The surface this binder covered was a short helix near the start of the target, the loop that followed it, and a little of the neighbouring strands. It offered a mixture of charged, polar and hydrophobic side chains. The target was a DUF952 domain-containing protein from Ignavibacteriota, and the binder was a helical miniprotein of 75 residues.

The target sequence was: MIYHIIHKSDWVNTFGKEFYEPSSIVKEGFIHCSPAEKILDSCNNFFKHETGLLILCIDESKVRAEIKWEDLYDTGFNFPHIYGKLNKDAVIKTAEIGTDVNGEFVLPEDIFI

The binder began as: QKEESSEEEEEAFEELFEEFVQVAEQVAKKFKDDEEVQEELQLFFEVIREMAEAGDYENAIEIIENFIEEVEKNQ

Co-folded model of the target and the binder:
Amino acid sequence: MIYHIIHKSDWVNTFGKEFYEPSSIVKEGFIHCSPAEKILDSCNNFFKHETGLLILCIDESKVRAEIKWEDLYDTGFNFPHIYGKLNKDAVIKTAEIGTDVNGEFVLPEDIFI
Amino acid sequence: QKEESSEEEEEAFEELFEEFVQVAEQVAKKFKDDEEVQEELQLFFEVIREMAEAGDYENAIEIIENFIEEVEKNQ
């Protein structure tokens, strides 16, 4: 299972479409994803102070585009990248994510089940 | 002029939101046992309400129009 952070409005705007195609495909060549152990860090590092966020829970075996686990920025950790548009039937679950009183993101209950 | 444009957008949104509710209720009844559909409808309501509260009626209208169009395609 790999995870992608999106605004709720962007996900709702895919209604009726077969694929999800974020601007990162054009700008960077792929969709940014995180493994379970890194998803909270990704929220806090890249989406701090943002609201209206949704986590897409993606089954790697259902993704039609190529997935590369790579460390493009020399962080010491490989992250999953989807090289192409995401077929929406690979998204098996979505979960809303918010912050605590200190502004730190809190993972929703049972997101990893 | 600016005030008039905002008032016109709000009125257009309110009329379209009534249609959205009616269509969404029909979908909810037709798929009453489909938990995925019920959750998706709830997400639509949340997004539309948040946009309207922020005064972003143009984007809220766009979301509602797409929803109604896709529902009509699948009749």

Every structure and effect here came from a computed assessment of the interface, and none was measured. The binder faced the target with its second and third helices, and each step made one change to the current lead, the best design up to that point.

The first step changed the binder's glutamate 46 to serine, in the second helix. The glutamate had formed a salt bridge with the target's Lys8, while also lying near the target's negatively charged Glu96. Predicted affinity was higher, and this design became the current lead. The serine held on to Lys8 through a hydrogen bond. Removing the repulsion from Glu96 may have been worth more, in this setting, than the salt bridge given up.

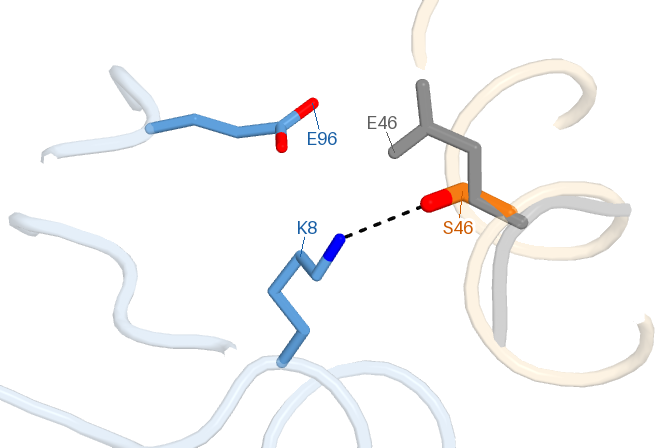
Glutamate 46 to serine beside target Lys8 and Glu96, with the old side chain in gray, the new one in orange and the target's residues in blue. In every panel, a dashed line is a polar contact in that particular model; the discussion ignores those that don't recur across predictions.

The next step took glutamate 40 to methionine, earlier in the same helix, where the glutamate had rested against the target's Phe15. This was predicted to stabilize the complex, and it was carried forward. Methionine kept that contact and also reached the target's Trp11 and Val12. A flexible, nonpolar side chain probably suited this greasy patch better than a carboxylate, which is costly to take out of water.

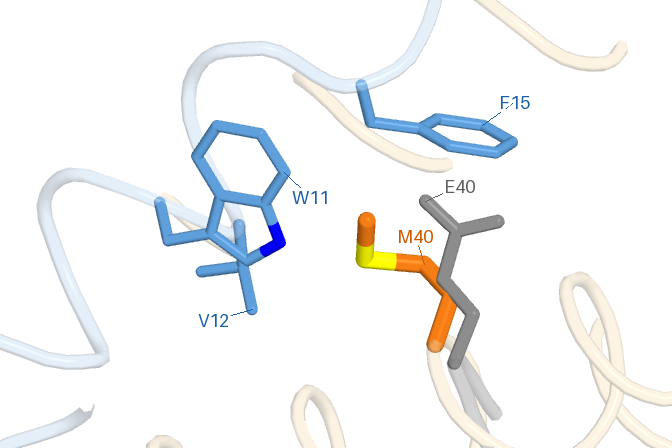
Glutamate 40 to methionine, with target Trp11, Val12 and Phe15.

Over in the third helix came isoleucine 63 to methionine. The isoleucine had sat against the target's Val12. Predicted affinity was far lower, and the current lead stood. Methionine still touched Val12, so the contacts alone did not explain the loss. Perhaps the stiff, branched isoleucine fitted in a way that a longer, floppier chain could not.

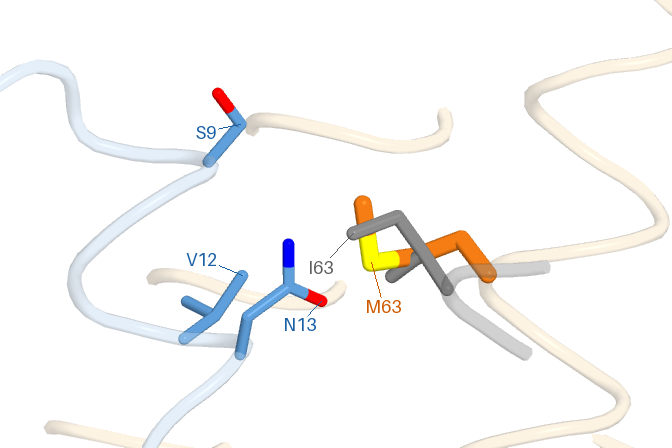
Isoleucine 63 to methionine, with target Ser9, Val12 and Asn13.

Then came valine 47 to proline, in the second helix, where the valine had nestled among the target's Lys8, Ser9 and Val12. The change was predicted to destabilize the complex greatly and was dropped. Proline touched only Ser9. The binder's Ile63 also picked up Ser9, but its Leu43 lost touch with Lys8, and its Glu50 lost a salt bridge to that lysine. Proline cannot donate a backbone hydrogen bond, so it may have distorted the helix and displaced its neighbours.

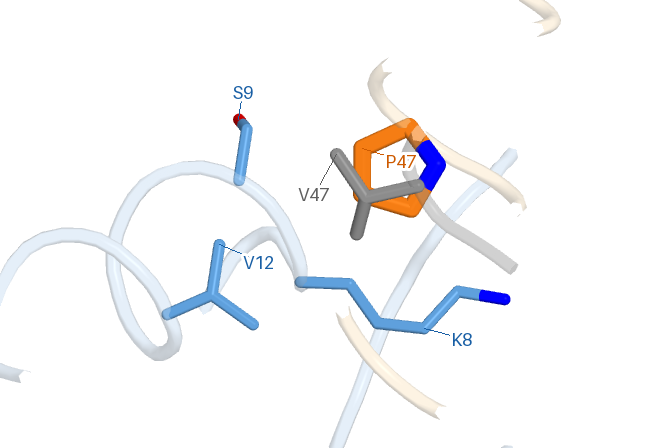
Valine 47 to proline, with target Lys8, Ser9 and Val12.

One turn back along the helix, the change was leucine 43 to phenylalanine. In the current lead, the leucine lay against the target's Lys8, Leu54 and Glu96. Predicted affinity came out much lower, so leucine stayed. The ring met Lys8, Val12 and Leu54, but the binder's Met40 came away from Trp11 and Val12, and its Ser46 lost the hydrogen bond to Lys8. The larger side chain seemed to make room for itself at its neighbours' expense.

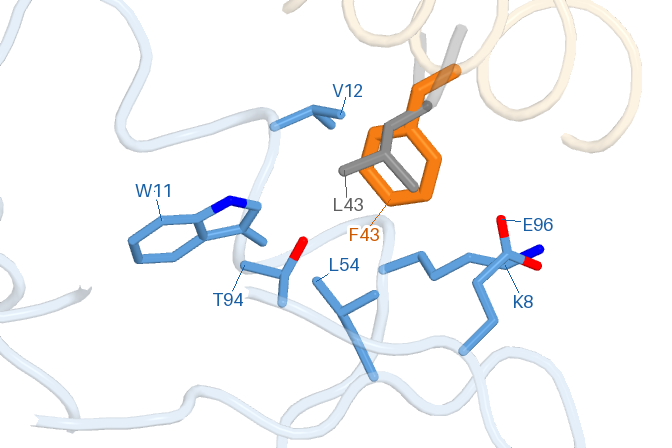
Leucine 43 to phenylalanine, with target Lys8, Trp11, Val12, Leu54, Thr94 and Glu96.

Another step changed valine 47 to glutamate, replacing the side chain that met the target's Lys8, Ser9 and Val12. A large destabilization was predicted, and the change was discarded. Glutamate stayed against Lys8 and Ser9 but lost Val12, and it formed no salt bridge with the lysine. The binder's Ile63 again gained Ser9, while its Leu43 lost Lys8. A nearby positive charge was apparently not enough to pay for putting an acid where a small hydrophobic group had been.

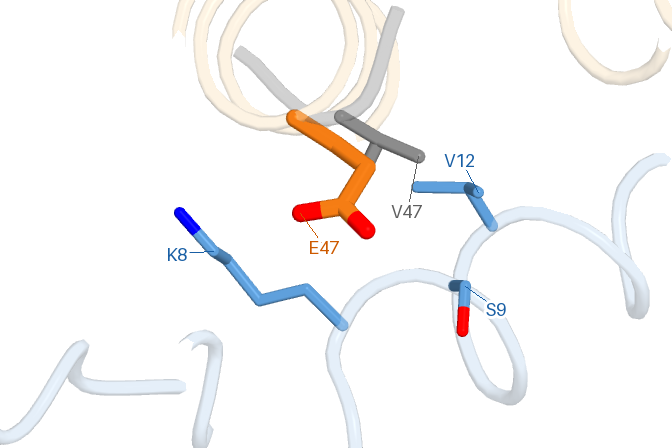
Valine 47 to glutamate, with target Lys8, Ser9 and Val12.

Back in the third helix, the change was isoleucine 63 to arginine, at the contact with the target's Val12. This left predicted affinity far below that of the current lead. Arginine made a hydrogen bond to the target's Asn13 and no longer touched Val12. A polar bond, which must compete with water, was probably poor compensation for a close hydrophobic fit.

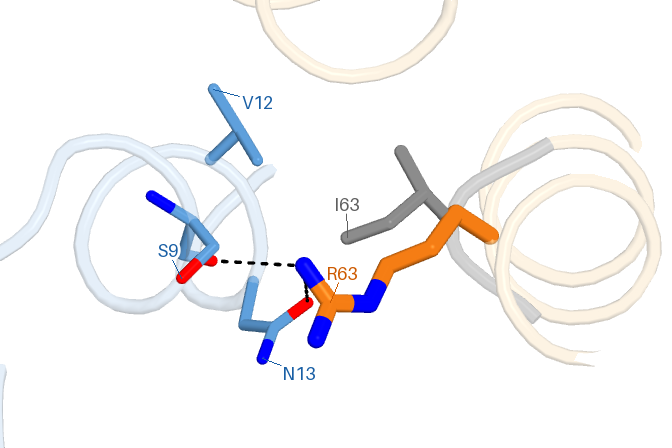
Isoleucine 63 to arginine, with target Ser9, Val12 and Asn13.

Valine 47 to tyrosine then put an aromatic ring at the spot facing the target's Lys8, Ser9 and Val12. The complex was predicted to be much less stable, and valine was retained. Tyrosine touched Lys8 and Ser9 but missed Val12, and the binder's Ser46 lost its hydrogen bond to Lys8. Proline, glutamate and tyrosine had all given up Val12, which suggested that valine's compact shape was what let it settle there.

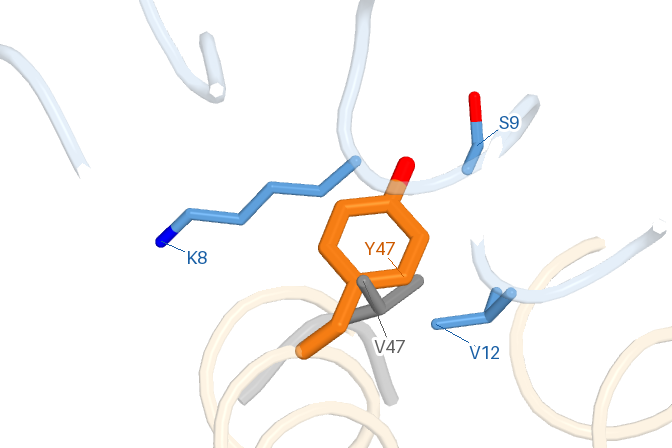
Valine 47 to tyrosine, with target Lys8, Ser9 and Val12.

The following step changed serine 46 to glutamate, restoring the original residue where serine had been hydrogen bonded to the target's Lys8. Predicted affinity was higher, and this became the current lead. The salt bridge to Lys8 returned, as did the nearness to the target's Glu96, and the binder's Asn66 gained a hydrogen bond to the target's Asn13.

So the same swap had been favored in both directions, and the only difference in sequence was that the binder now carried Met40. That methionine may have shifted how the binder sat, altering the balance of attraction and repulsion. The local contacts did not explain the reversal, though, and variation between predictions could also have contributed.

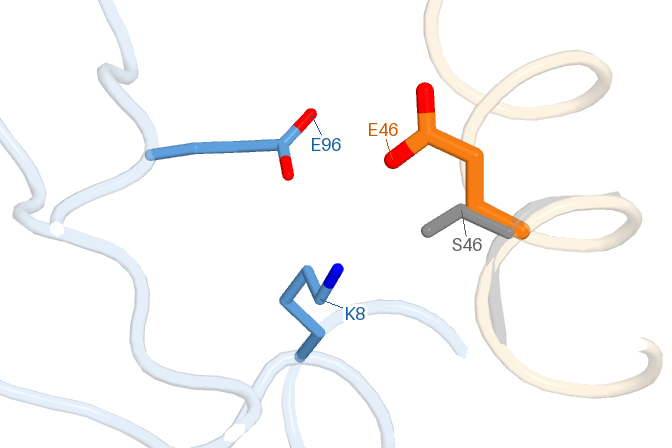
Serine 46 to glutamate, with target Lys8 and Glu96.

Next was asparagine 59 to glycine, at a third-helix position with no lasting contact with the target. Predicted affinity was about the same, and the current lead was kept. Glycine made no steady contact either. It tends to weaken helices, but any such cost did not show at the interface.

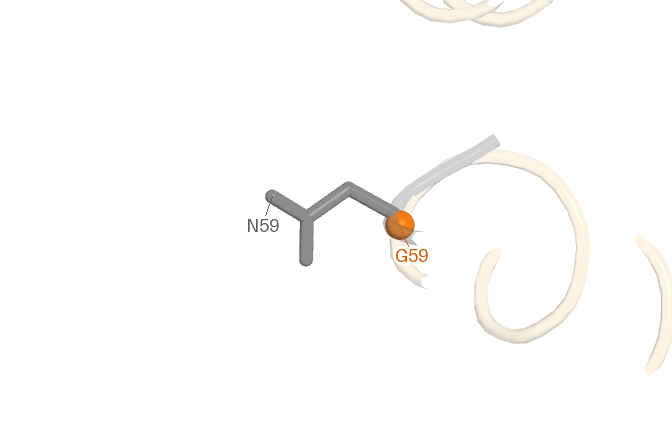
Asparagine 59 to glycine, with no target residue near enough to be drawn.

In the second helix, phenylalanine 44 to threonine replaced a ring that had leaned on the target's Val12 and Phe15. The change was predicted neither to stabilize nor to destabilize the complex appreciably, and it was not adopted. Threonine kept Val12 and let go of Phe15. The loss may have mattered little because the binder's Met40, Phe67 and Glu70 also covered that ring.

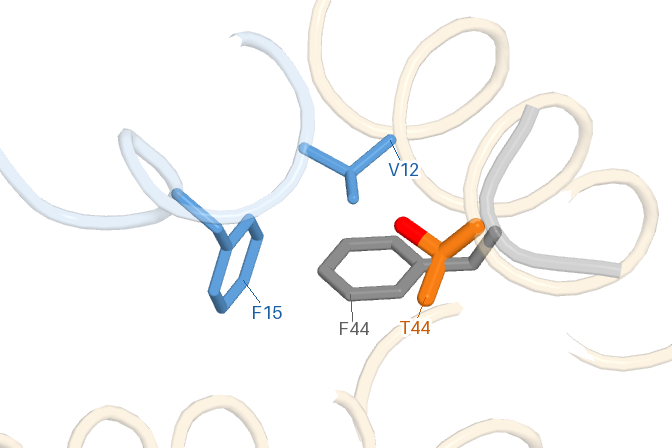
Phenylalanine 44 to threonine, with target Val12 and Phe15.

Isoleucine 63 to valine trimmed one carbon from a side chain that now touched the target's Ser9 and Val12. Predicted affinity was lower, so isoleucine remained. Valine only grazed the target's Val12 and Asn13, and the binder's Asn66 lost its hydrogen bond to Asn13. The penalty was milder than with methionine or arginine, plausibly because valine preserved the branched shape while falling short in reach.

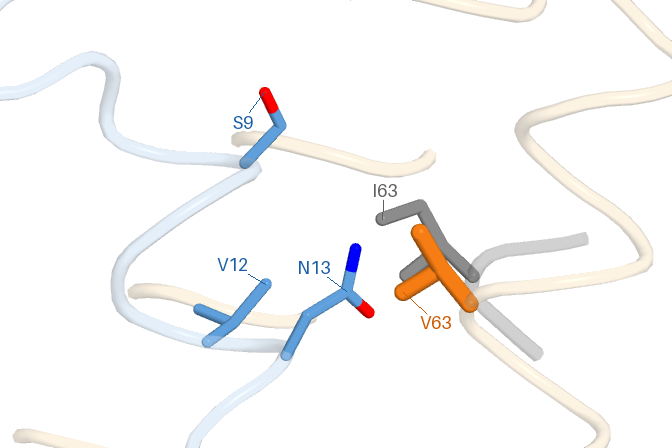
Isoleucine 63 to valine, with target Ser9, Val12 and Asn13.

A turn further along came asparagine 66 to tyrosine, where the asparagine had been hydrogen bonded to the target's Asn13. Predicted affinity hardly moved, and the current lead stayed in place. Tyrosine made hydrogen bonds to the target's backbone at Asn13 and Phe15 and lay against those residues and Lys17, while the binder's Val71 gained contact with Phe15. The interface looked richer, and the contacts gave no clear reason why that brought no predicted gain.

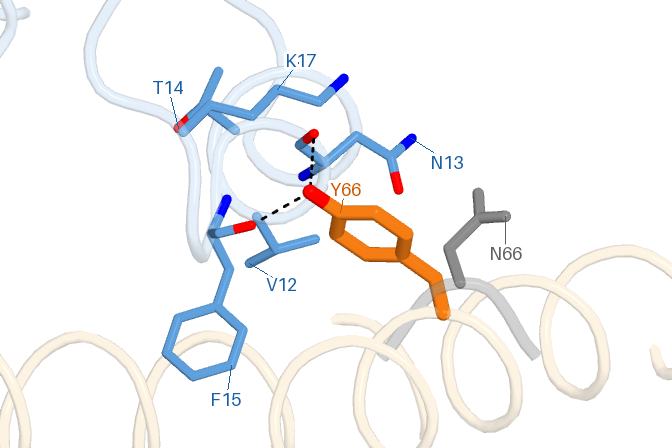
Asparagine 66 to tyrosine, with target Val12, Asn13, Thr14, Phe15 and Lys17.

In the first helix, a step changed glutamine 22 to alanine. The glutamine had made no consistent contact with the target. The predicted stability of the complex was essentially unchanged, and the change was left behind. Alanine did not engage the target either, as seemed natural for a helix outside the binding face.

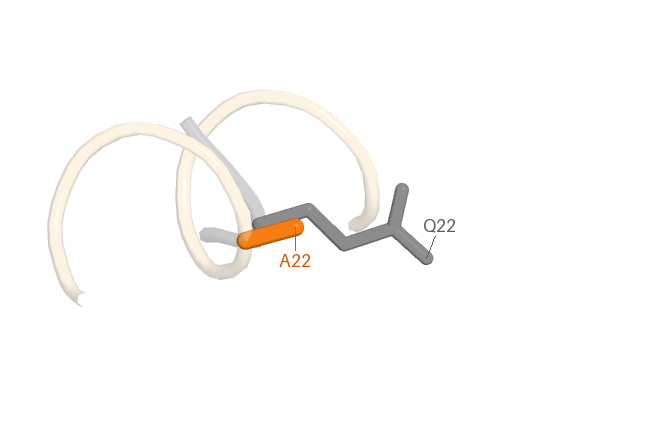
Glutamine 22 to alanine, with no target residue close enough to appear.

Phenylalanine 44 to methionine revisited the ring lying against the target's Val12 and Phe15. Predicted affinity was level with the current lead, which kept its phenylalanine. Methionine touched the same residues, although the binder's Val47 slipped off Val12. Together with the threonine result, this suggested that position 44 did not need an aromatic ring. It also hinted that losing Val12 was not the whole explanation for the penalties at position 47.

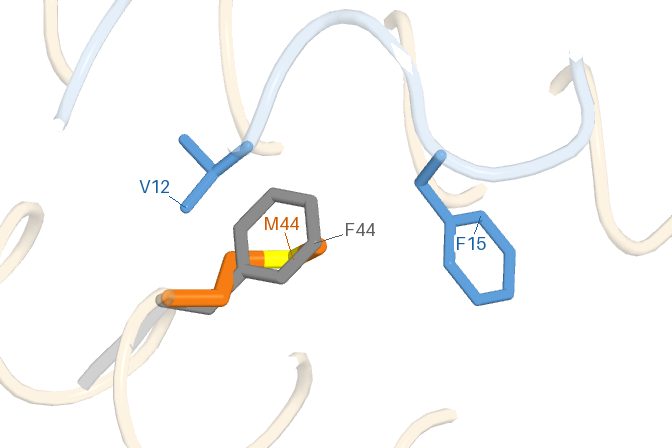
Phenylalanine 44 to methionine, with target Val12 and Phe15.

Isoleucine 63 to tryptophan placed a broad aromatic group where the binder met the target's Ser9 and Val12. This was predicted to destabilize the complex severely, and it was set aside. The binder could not be placed on the target with confidence, so there were no new contacts to trust. Most likely the ring was too large for the space.

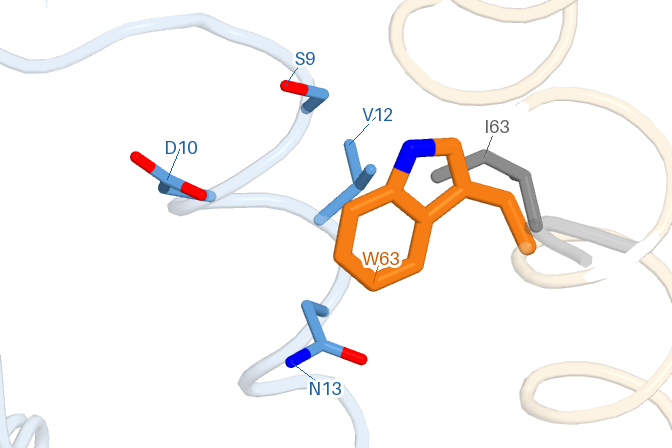
Isoleucine 63 to tryptophan, with target Ser9, Asp10, Val12 and Asn13.

Also in the third helix, phenylalanine 67 to leucine replaced a ring that had rested on the target's Phe15. There was no appreciable difference in predicted affinity, and the current lead was retained. Leucine still touched Phe15, while the binder's Val47 lost contact with Val12. A nonpolar side chain seemed sufficient here, without any pairing of rings.

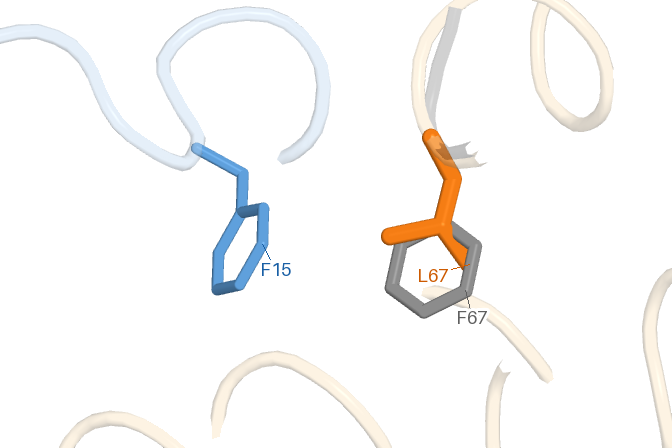
Phenylalanine 67 to leucine, with target Phe15.

The best design overall was the one reached when glutamate returned to position 46: QKEESSEEEEEAFEELFEEFVQVAEQVAKKFKDDEEVQEMLQLFFEVIREMAEAGDYENAIEIIENFIEEVEKNQ

It differed from the start only by glutamate 40 to methionine. Even so, its predicted affinity was far higher, and its interface was modelled with confidence.

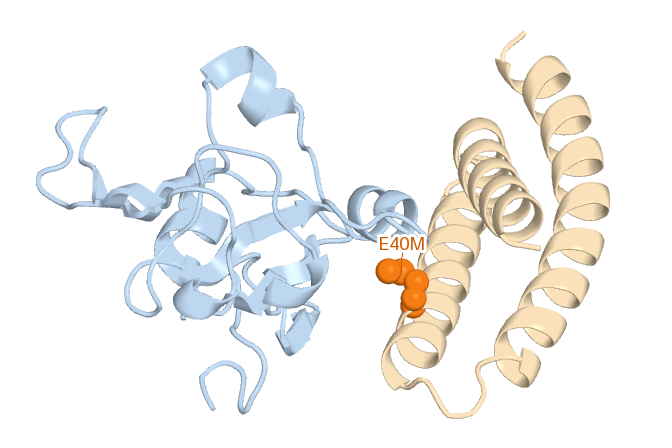
The whole final complex, with the target in pale blue, the binder in pale orange and the side chain from glutamate 40 to methionine as orange spheres.

So what did this target want from a binder? The predictions favored hydrophobic cover over its Trp11, Val12 and Phe15, with methionine in place of an acid at binder position 40. Along the target's Lys8, Ser9 and Val12, they favored branched aliphatic side chains of closely matched size: the binder's Leu43, Val47 and Ile63. Every replacement tried at those positions lowered predicted affinity. The things to avoid were a bulky ring at any of them, proline at 47, the charges tried at 47 and 63, and either a longer or a shorter chain at 63.

Around the target's Phe15, the predictions were more forgiving, accepting threonine or methionine at binder position 44 and leucine at 67. At the polar edge, the favored design met the target's Lys8 with Glu46 and Glu50, and the target's Asn13 with Asn66. Position 50 was never varied, the preference at 46 went both ways, and tyrosine did about as well at 66. Above all, the predictions favored keeping the snug aliphatic centre intact and extending nonpolar contact toward the target's Trp11.